The binder, a nanobody, covers a surface of a MoaD/ThiS family protein from a Myxococcales bacterium where a helix and its neighbouring loops form a leucine-rich patch with a largely acidic border. All structures and outcomes described here are computed, and none has been checked by experiment.

Target sequence: MQVNFFATLRSAVGQKTVEIPTESGDTVGSLLRRVLATYPDLEPLMLDDEGELSRYVHIFVNGRGVVHLPQRLDTPLAEDHTIDFFPAVAGG

Starting nanobody sequence: QVQLVESGGGLVQAGGSLRLSCAASGRTSSIKGRGWFRQAQGKEREFVATIRRKSGITYYTNSVKGRFTISRDDATNTVYLQMNSLKPEDTAIYYCAAASFVDKDNPYSESTFGYWGQGTQVTVSS

A model of the two together, with the target as the first chain:
């Protein structure tokens, strides 16, 4: 899968685009687990104090926001999917 | 880089109690939630209970509410599942699990749990 990081997330990863191998049964949630394990500096940028995804972080699958997908974090992923991680600009 | 070890399983008669334990080791600071899942023979693994690391908020599957209690001991990085009023249908392999993030909209989803123990058998005889 092609995974893109924008703005402050890109800086924390050290590059915009990484390729993460697709595994059978992958979802947005399983991808996020591997991303956080690989790039621990993302944790304070993507998670709030409770460990929830911050409302200031957006995830897109092929340009579609995960919050608008029926399965949300359980949305299945495939090798040809492009995943984008954006921070929202909090309060401007 | 998180290891989870369950203990406390065994054979118990219906109406009895068991307490399961799950010790975590390794990079435990990345854990945001702990939970218990179970798998009966011939069935898919199902959610039992979860507890948030910071707030301590708990969630339970409906079939165990009022009978099972999840708790934690932060000093030992251990979570417990107190199982009371056990029924034969509670017979399963019980897995503890740990999540590196949580989802308030689906707190019982396996998708957030990336670390799993080996499982401990609980058998409830009639």
């Amino acid at each position: 899968m092609q995974v893109n990081f924008f703005a402050t997330l890109r800086s924390a990863v050290g590059q915009k685009t990484v390729e993460i191998p697709t595994e059978s049964g992958d979802t947005v949630g399983s991808l996020l687990r591997r991303v956080l394990a690989t790039y621990p500096d993302l944790e304070p940028l993507m998670l709030d104090d409770e460990g929830e995804l911050s409302r200031y972080v957006h995830i897109f699958v092929n340009g579609r926001g995960v919050v608008h997908l029926p399965q949300r974090l359980d949305t299945p992923l495939a090798e040809d999917h492009t995943i984008d991680f954006f921070p929202a600009v909090a309060g401007g | 880089q998180v290891q989870l070890v369950e203990s406390g399983g065994g054979l118990v008669q219906a109406g009895g109690s068991l307490r399961l334990s799950c010790a975590a080791s390794g990079r435990t600071s990345s854990i945001k939630g702990r939970g218990w899942f179970r798998q009966a023979q011939g069935k898919e693994r199902e959610f039992v209970a979860t507890i948030r690391r910071k707030s301590g908020i708990t969630y339970y599957t409906n079939s165990v509410k009022g009978r099972f209690t999840i708790s934690r001991d932060d000093a030992t990085n251990t979570v417990y599942l107190q199982m009371n009023s056990l029924k034969p249908e509670d017979t399963a392999i019980y897995y503890c699990a740990a999540a590196s993030f949580v989802d308030k909209d689906n707190p019982y989803s396996e998708s957030t749990f990336g670390y799993w123990g080996q499982g401990t058998q609980v058998t409830v005889s009639s």

Residues are numbered sequentially along each chain, not by an antibody scheme, and belong to the binder unless assigned to the target. In the starting model, CDR3 sets Phe101 on the leucine-rich patch, pairs the backbone of Val102 with that of target Gly51, and presents polar groups to target Arg72 and Asp74. CDR1 meets target Glu43, and CDR2 meets the acidic loop bearing target Asp49, Glu50 and Glu52. Each mutant is made from and compared with the reference, the best design so far.

The first mutant combines Ser30 to Asp in CDR1 with Phe101 to Leu and Ser109 to Met in CDR3, and its complex is predicted to be less stable. Leu101 still rests on target Leu32 and Leu47 but lacks the ring's contacts with target Gly29 and Arg33. Asp30 brings a negative charge close to target Glu43, which the serine only grazes. Met109 trades a hydrogen bond to target Asp74 for packing against that residue and target Leu73, while Ser111 loses its own bond to the aspartate and meets target Ser30. Reduced packing at position 101, repulsion and lost hydrogen bonds may all contribute. The starting design remains the reference.

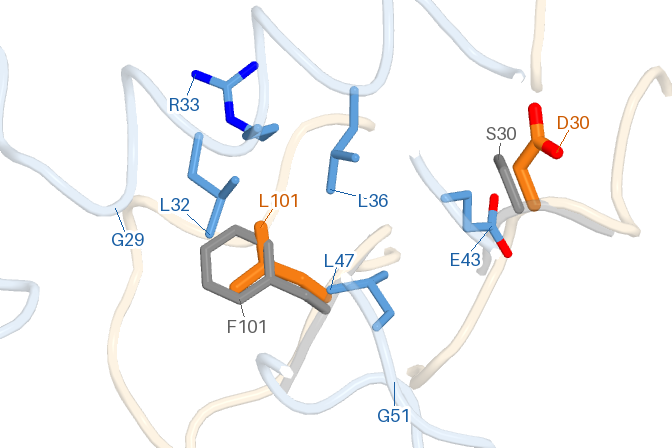
Phe101 to Leu and Ser30 to Asp near target Leu32, Arg33, Glu43 and Leu47, with old side chains in gray, new ones in orange and target residues in blue. Each close-up shows one of several predicted models, with close polar atoms joined by dashes; the text goes by what most predictions agree on, which may be fewer bonds.

If the binder undergoes Asp103 to Asn and Ser111 to Asn, both in CDR3, the complex is expected to form more readily. Position 103 lies against target Leu73 either way. Asn111 keeps the backbone hydrogen bond to target Arg33, gives up the serine's bond to target Asp74 and gains contact with target Ser30. Removing a negative charge near target Asp74 may help, although neither substitution is tested alone. Both are carried forward.

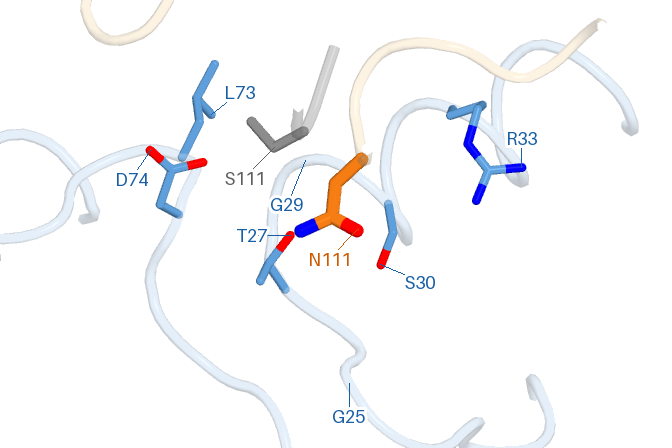
Ser111 to Asn, with target Thr27, Ser30, Arg33 and Asp74.

Within CDR3, changing Lys104 to Arg and Phe113 to Leu decreases the predicted affinity. Arg104 retains the lysine's packing against target Glu52 and adds a salt bridge to it, while position 113 only brushes target Arg33 before and after. These contacts do not explain the decline, and the reference is unchanged.

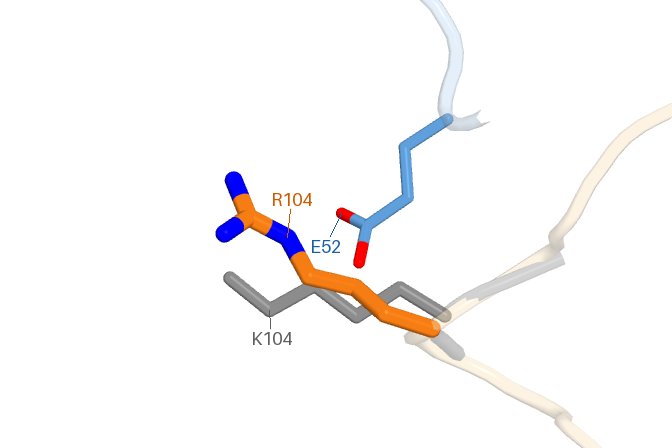
Lys104 to Arg beside target Glu52.

The modelled complex suggests that Phe101 to Ser greatly loosens binding. In the reference, the ring lies among target Gly29, Leu32, Arg33, Leu36 and Leu47, whereas the mutant cannot be placed reliably on the target. A small polar side chain presumably cannot cover this largely nonpolar patch. As the substitution is made alone, it marks Phe101 as an anchor of the model, and the phenylalanine stays.

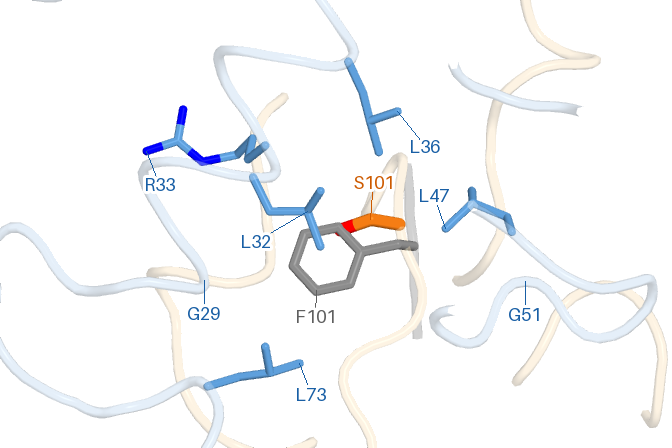
Phe101 to Ser laid onto the reference pose, with target Gly29, Leu32, Arg33, Leu36 and Leu47.

Assuming the binder acquires Asp105 to Glu in CDR3, the complex is predicted to be less stable. Asp105 forms a salt bridge with target Arg72, but Glu105 makes only marginal contact with it. Since the charge is conserved, the extra methylene probably puts the carboxylate out of position. Asp105 is retained.

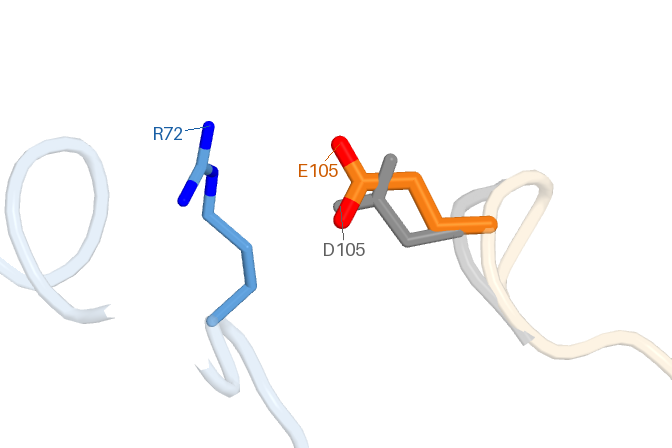
Asp105 to Glu beside target Arg72.

With Asn103 changed to Leu, the complex is expected to form much less readily. Both side chains lie against target Leu73, but the surroundings change: Asp105 loses its salt bridge to target Arg72, Asn106 its hydrogen bond to target Asp74, and Asn111 its contact with target Ser30. A small polar residue here, whether Asp or Asn, appears to support the CDR3 arrangement on which the polar contacts depend. The reference keeps Asn103.

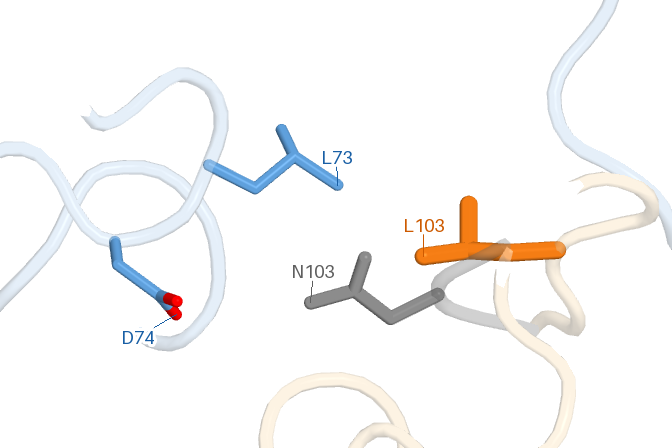
Asn103 to Leu, with target Leu73 and Asp74.

Together, Lys32 to Tyr in CDR1 and Glu110 to Ile and Asn111 to His in CDR3 increase the computed affinity. Tyr32 replaces the lysine's salt bridge to target Glu43 with a hydrogen bond and extends its packing from target Glu43 and Gly51 to include target Leu47 and Glu50. Binder Ser30 also gains a hydrogen bond to target Glu43. His111 preserves the asparagine's contacts and reaches target Thr27, while position 110 has no persistent contact in either form. The broader coverage by the rings is a plausible explanation, but the credit cannot be divided. This mutant becomes the reference.

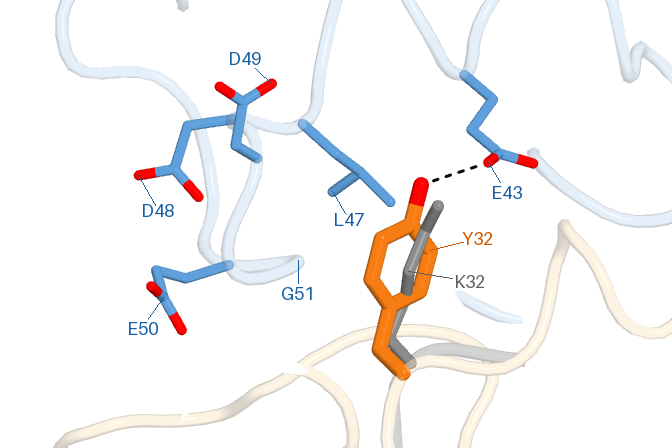
Lys32 to Tyr, with target Glu43, Leu47, Glu50 and Gly51.

Modelling suggests that Lys54 to Glu in CDR2, combined with Phe101 to Gln, loosens binding sharply. In the reference, Lys54 forms a salt bridge with target Asp49 and leans on target Glu50, and Phe101 covers the leucine-rich patch. The mutant yields no trustworthy pose, so the reasons are inferred: glutamate would face like charges, and glutamine would put a polar amide on a nonpolar surface. Neither is kept.

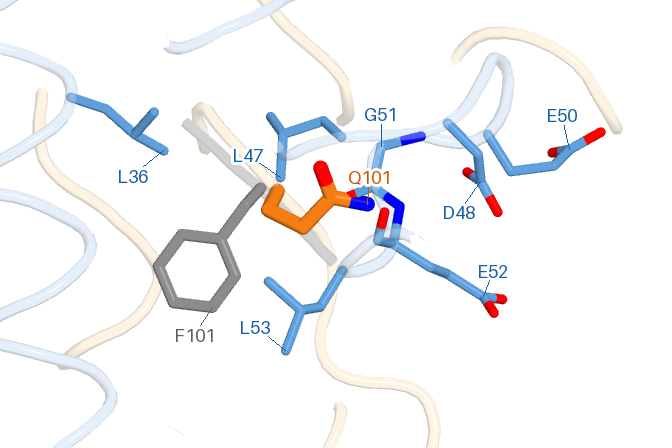
Phe101 to Gln laid onto the reference pose, with target Leu36, Leu47, Gly51 and Leu53.

Given Arg53 to Leu and Lys54 to Arg in CDR2, the complex is predicted to be about as stable as before. Neither residue at position 53 engages the target consistently. Arg54 stays against target Glu50 without the salt bridge to target Asp49, and His111 loses contact with target Ser30. Meanwhile, Asp105 gains packing against target Arg72 and Ser109 a hydrogen bond to target Asp74. The gains and losses may cancel, and the reference stands.

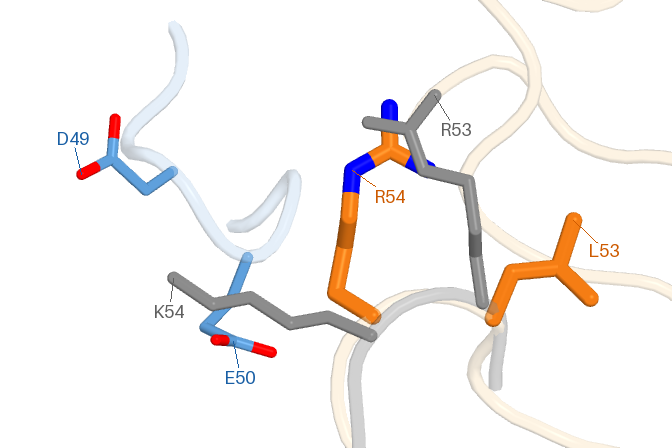
Lys54 to Arg and Arg53 to Leu, with target Asp49 and Glu50.

If the binder undergoes Ser29 to Phe, Tyr32 to Lys and His111 to Ser, the complex is expected to form less readily. In CDR1, Ser29 skims target Glu43, whereas Phe29 finds no lasting partner. Lys32 restores the salt bridge to target Glu43 but no longer covers target Leu47 or Glu50, and binder Ser30 loses its hydrogen bond. Ser111 hydrogen-bonds to target Thr27 instead of packing against it. Added contacts from Asp105 and Ser109 do not compensate. The result fits a benefit from the rings at positions 32 and 111 without isolating either, and the mutant is set aside.

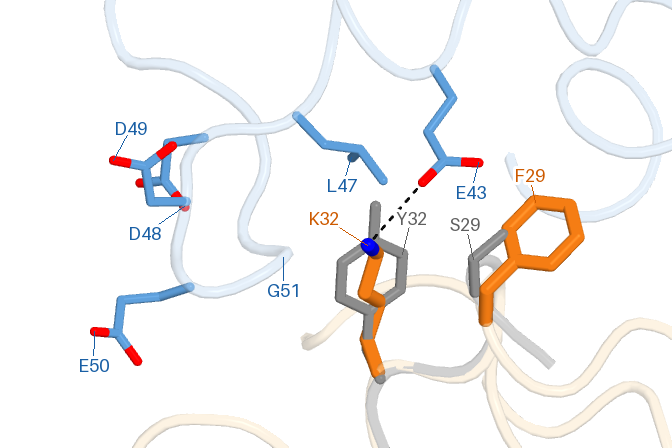
Tyr32 to Lys and Ser29 to Phe, with target Glu43, Leu47, Glu50 and Gly51.

On its own, Ser109 to Arg decreases the predicted affinity. The serine is in only slight contact with target Asp74 in the reference, while the arginine lies against it and forms a salt bridge. The contacts therefore do not account for the outcome; confining a long side chain may cost more than the ion pair returns. Ser109 is retained.

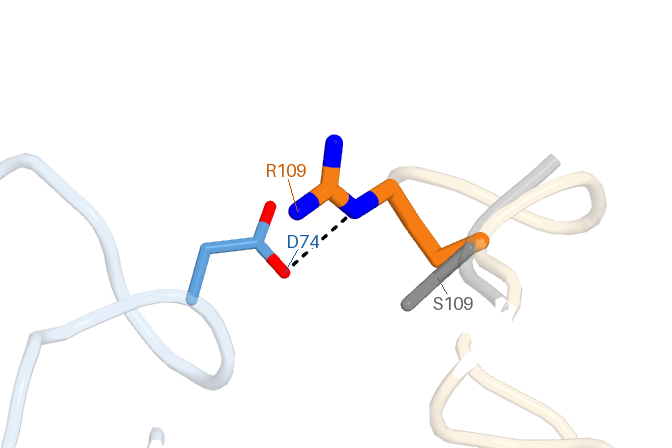
Ser109 to Arg beside target Asp74.

The modelled complex suggests that Thr112 to Ile in CDR3 loosens binding. Both residues scarcely reach target Arg33, and the differences lie elsewhere. The salt bridges from Lys54 to target Asp49 and from Asp105 to target Arg72 disappear, as does the packing of Val102 against target Gly51. Hydrogen bonds involving backbone atoms appear at target Asp49, Glu52 and Leu53. The larger, nonpolar residue may alter how the binder sits, and it is not adopted.

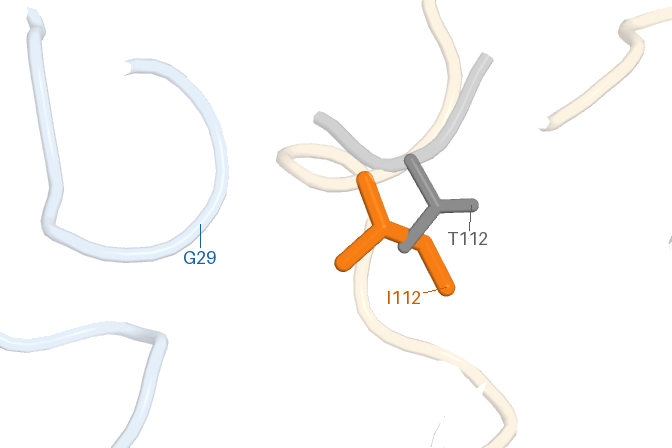
Thr112 to Ile, with target Gly29.

Assuming the binder acquires Ile57 to Arg in CDR2 with Ala99 to Ser and Ser100 to Gly in CDR3, the complex is predicted to be less stable. Positions 57 and 99 have no sustained target contact before or after. Gly100 keeps the serine's glancing contacts with target Leu36 and Leu47 but not with target Arg33. His111 leaves target Ser30, while Asp105 and Ser109 gain contacts with target Arg72 and Asp74, respectively. No clear cause emerges, though glycine might make the loop more flexible beside Phe101. The reference is unchanged.

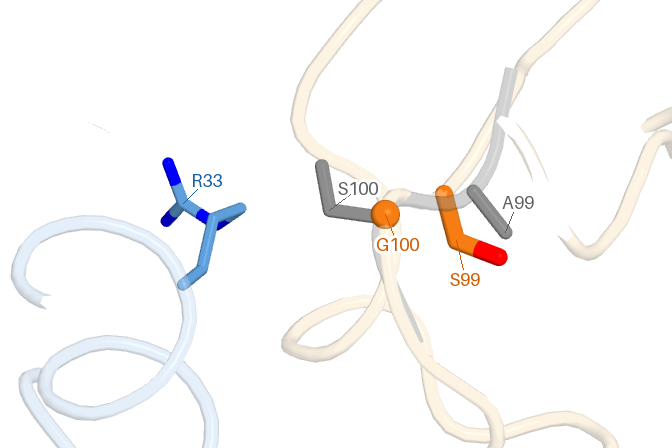
Ser100 to Gly and Ala99 to Ser, with target Arg33.

With Thr112 changed to Ser, the complex is expected to form more readily. The residue still only grazes target Arg33, but Asp105 now packs against target Arg72, Ser109 hydrogen-bonds to target Asp74, and His111 extends to target Gly29. The Asp105 and Ser109 contacts also arise in mutants that bring no improvement, so they are not a sufficient explanation. The order of Ser over Thr over Ile suggests that less bulk here lets CDR3 settle more favorably. Ser112 enters the reference.

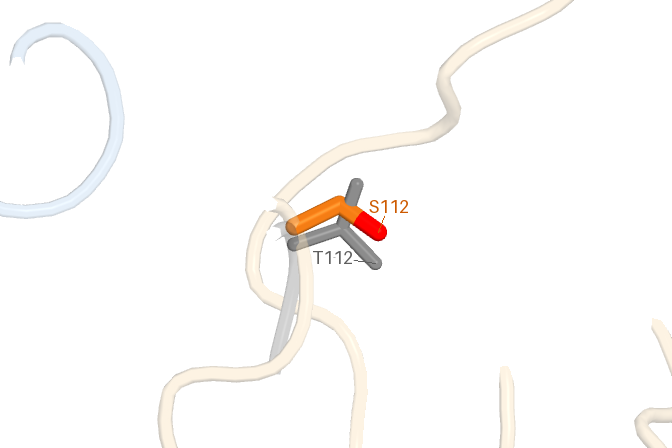
Thr112 to Ser, with no target residue close enough to be drawn.

Within CDR3, changing Lys104 to Ser, Asp105 to Asn and Asn106 to Arg greatly decreases the computed affinity. Ser104 hydrogen-bonds to target Glu52 in place of the lysine's packing. Neutral Asn105 loses the salt bridge to target Arg72 and hardly meets it, while Arg106 exchanges a hydrogen bond to target Asp74 for packing and a salt bridge. The losses at positions 104 and 105 may outweigh the new ion pair, or the arginine may itself fit poorly. None of the substitutions is kept.

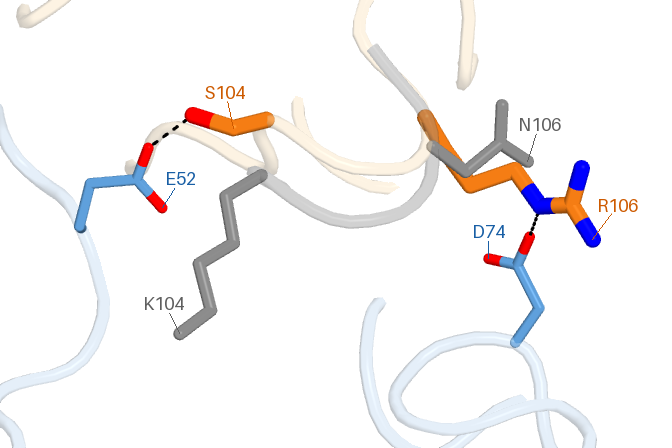
Asn106 to Arg and Lys104 to Ser, with target Glu52 and Asp74.

Modelling suggests that Ser30 to Met, Ser109 to Pro and His111 to Ile together loosen binding severely. Met30 loses the hydrogen bond to target Glu43 and merely brushes target Leu36, and Pro109 loses the bond to target Asp74. Ile111 retains contact with target Ser30 and the backbone bond to target Arg33 but no longer covers target Thr27 or Gly29. Asp105 also loses packing against target Arg72. These losses probably add up, and proline may further constrain the loop. The reference stands.

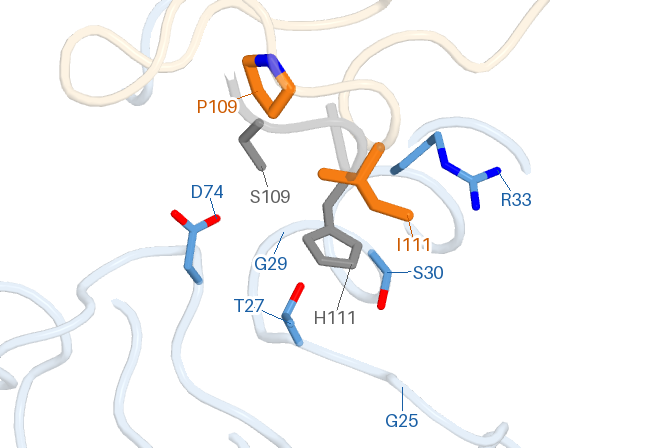
His111 to Ile and Ser109 to Pro, with target Thr27, Gly29, Ser30, Arg33 and Asp74.

Given Tyr32 to Asn and Phe101 to Thr, the complex is predicted to be far less stable. In the reference, both rings touch target Leu47, with Tyr32 extending to target Glu43 and Phe101 to target Leu32 and Arg33. The mutant has no dependable binding pose, plausibly because short polar residues cannot replace that packing. It is not carried forward.

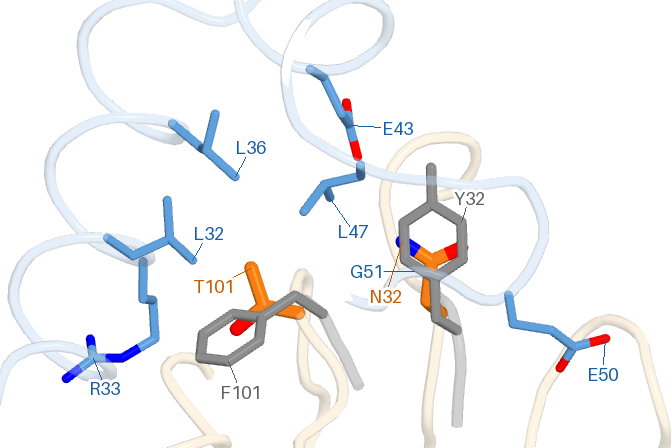
Phe101 to Thr and Tyr32 to Asn laid onto the reference pose, with target Leu32, Arg33, Glu43 and Leu47.

The best design overall differs from the start by Lys32 to Tyr, Asp103 to Asn, Glu110 to Ile, Ser111 to His and Thr112 to Ser. Its predicted binding is far better than that of the starting nanobody, and its interface is modelled with confidence.

Final nanobody sequence: QVQLVESGGGLVQAGGSLRLSCAASGRTSSIYGRGWFRQAQGKEREFVATIRRKSGITYYTNSVKGRFTISRDDATNTVYLQMNSLKPEDTAIYYCAAASFVNKDNPYSIHSFGYWGQGTQVTVSS

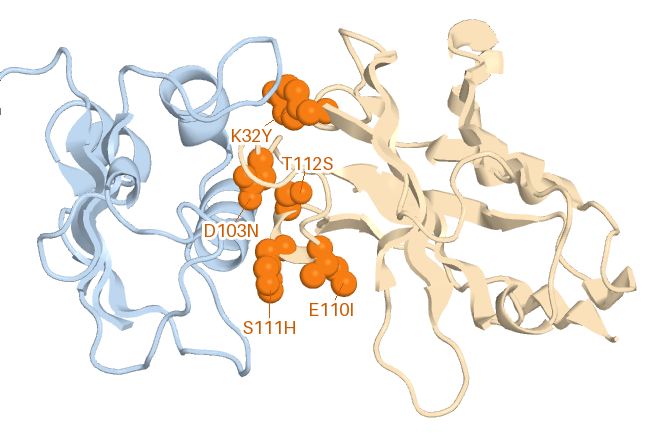
The whole final complex, with the target in pale blue, the binder in pale orange and side chains that differ from the start as orange spheres.

Against this target, the predictions favor aromatic packing surrounded by well-fitted polar groups. The clearest preference is for Phe101 on the patch around target Leu32 and Leu47, next to the backbone pairing of Val102 with target Gly51. Tyr32, spanning target Glu43 and Leu47, and His111, against target Thr27, Gly29 and Ser30, broaden the interface, although their support comes only from combined substitutions.

At the border, the favored design sets Arg52 and Lys54 against target Glu52 and Asp49, binder Ser30 against target Glu43, and the short acid Asp105 against target Arg72. Target Asp74 is met by small, neutral hydrogen-bond donors, namely Asn103, Asn106 and Ser109, and position 112 does best with serine.

The predictions disfavor polar replacements for Phe101, leucine at position 103, a longer acid at 105, arginine at 109 and added bulk at 112. Less directly, they also argue against acidic residues facing target Glu43 or Asp49. An extra salt bridge is not in itself a sign of progress, since each mutant that introduces an arginine to pair with target Glu52 or Asp74 is predicted to bind less well.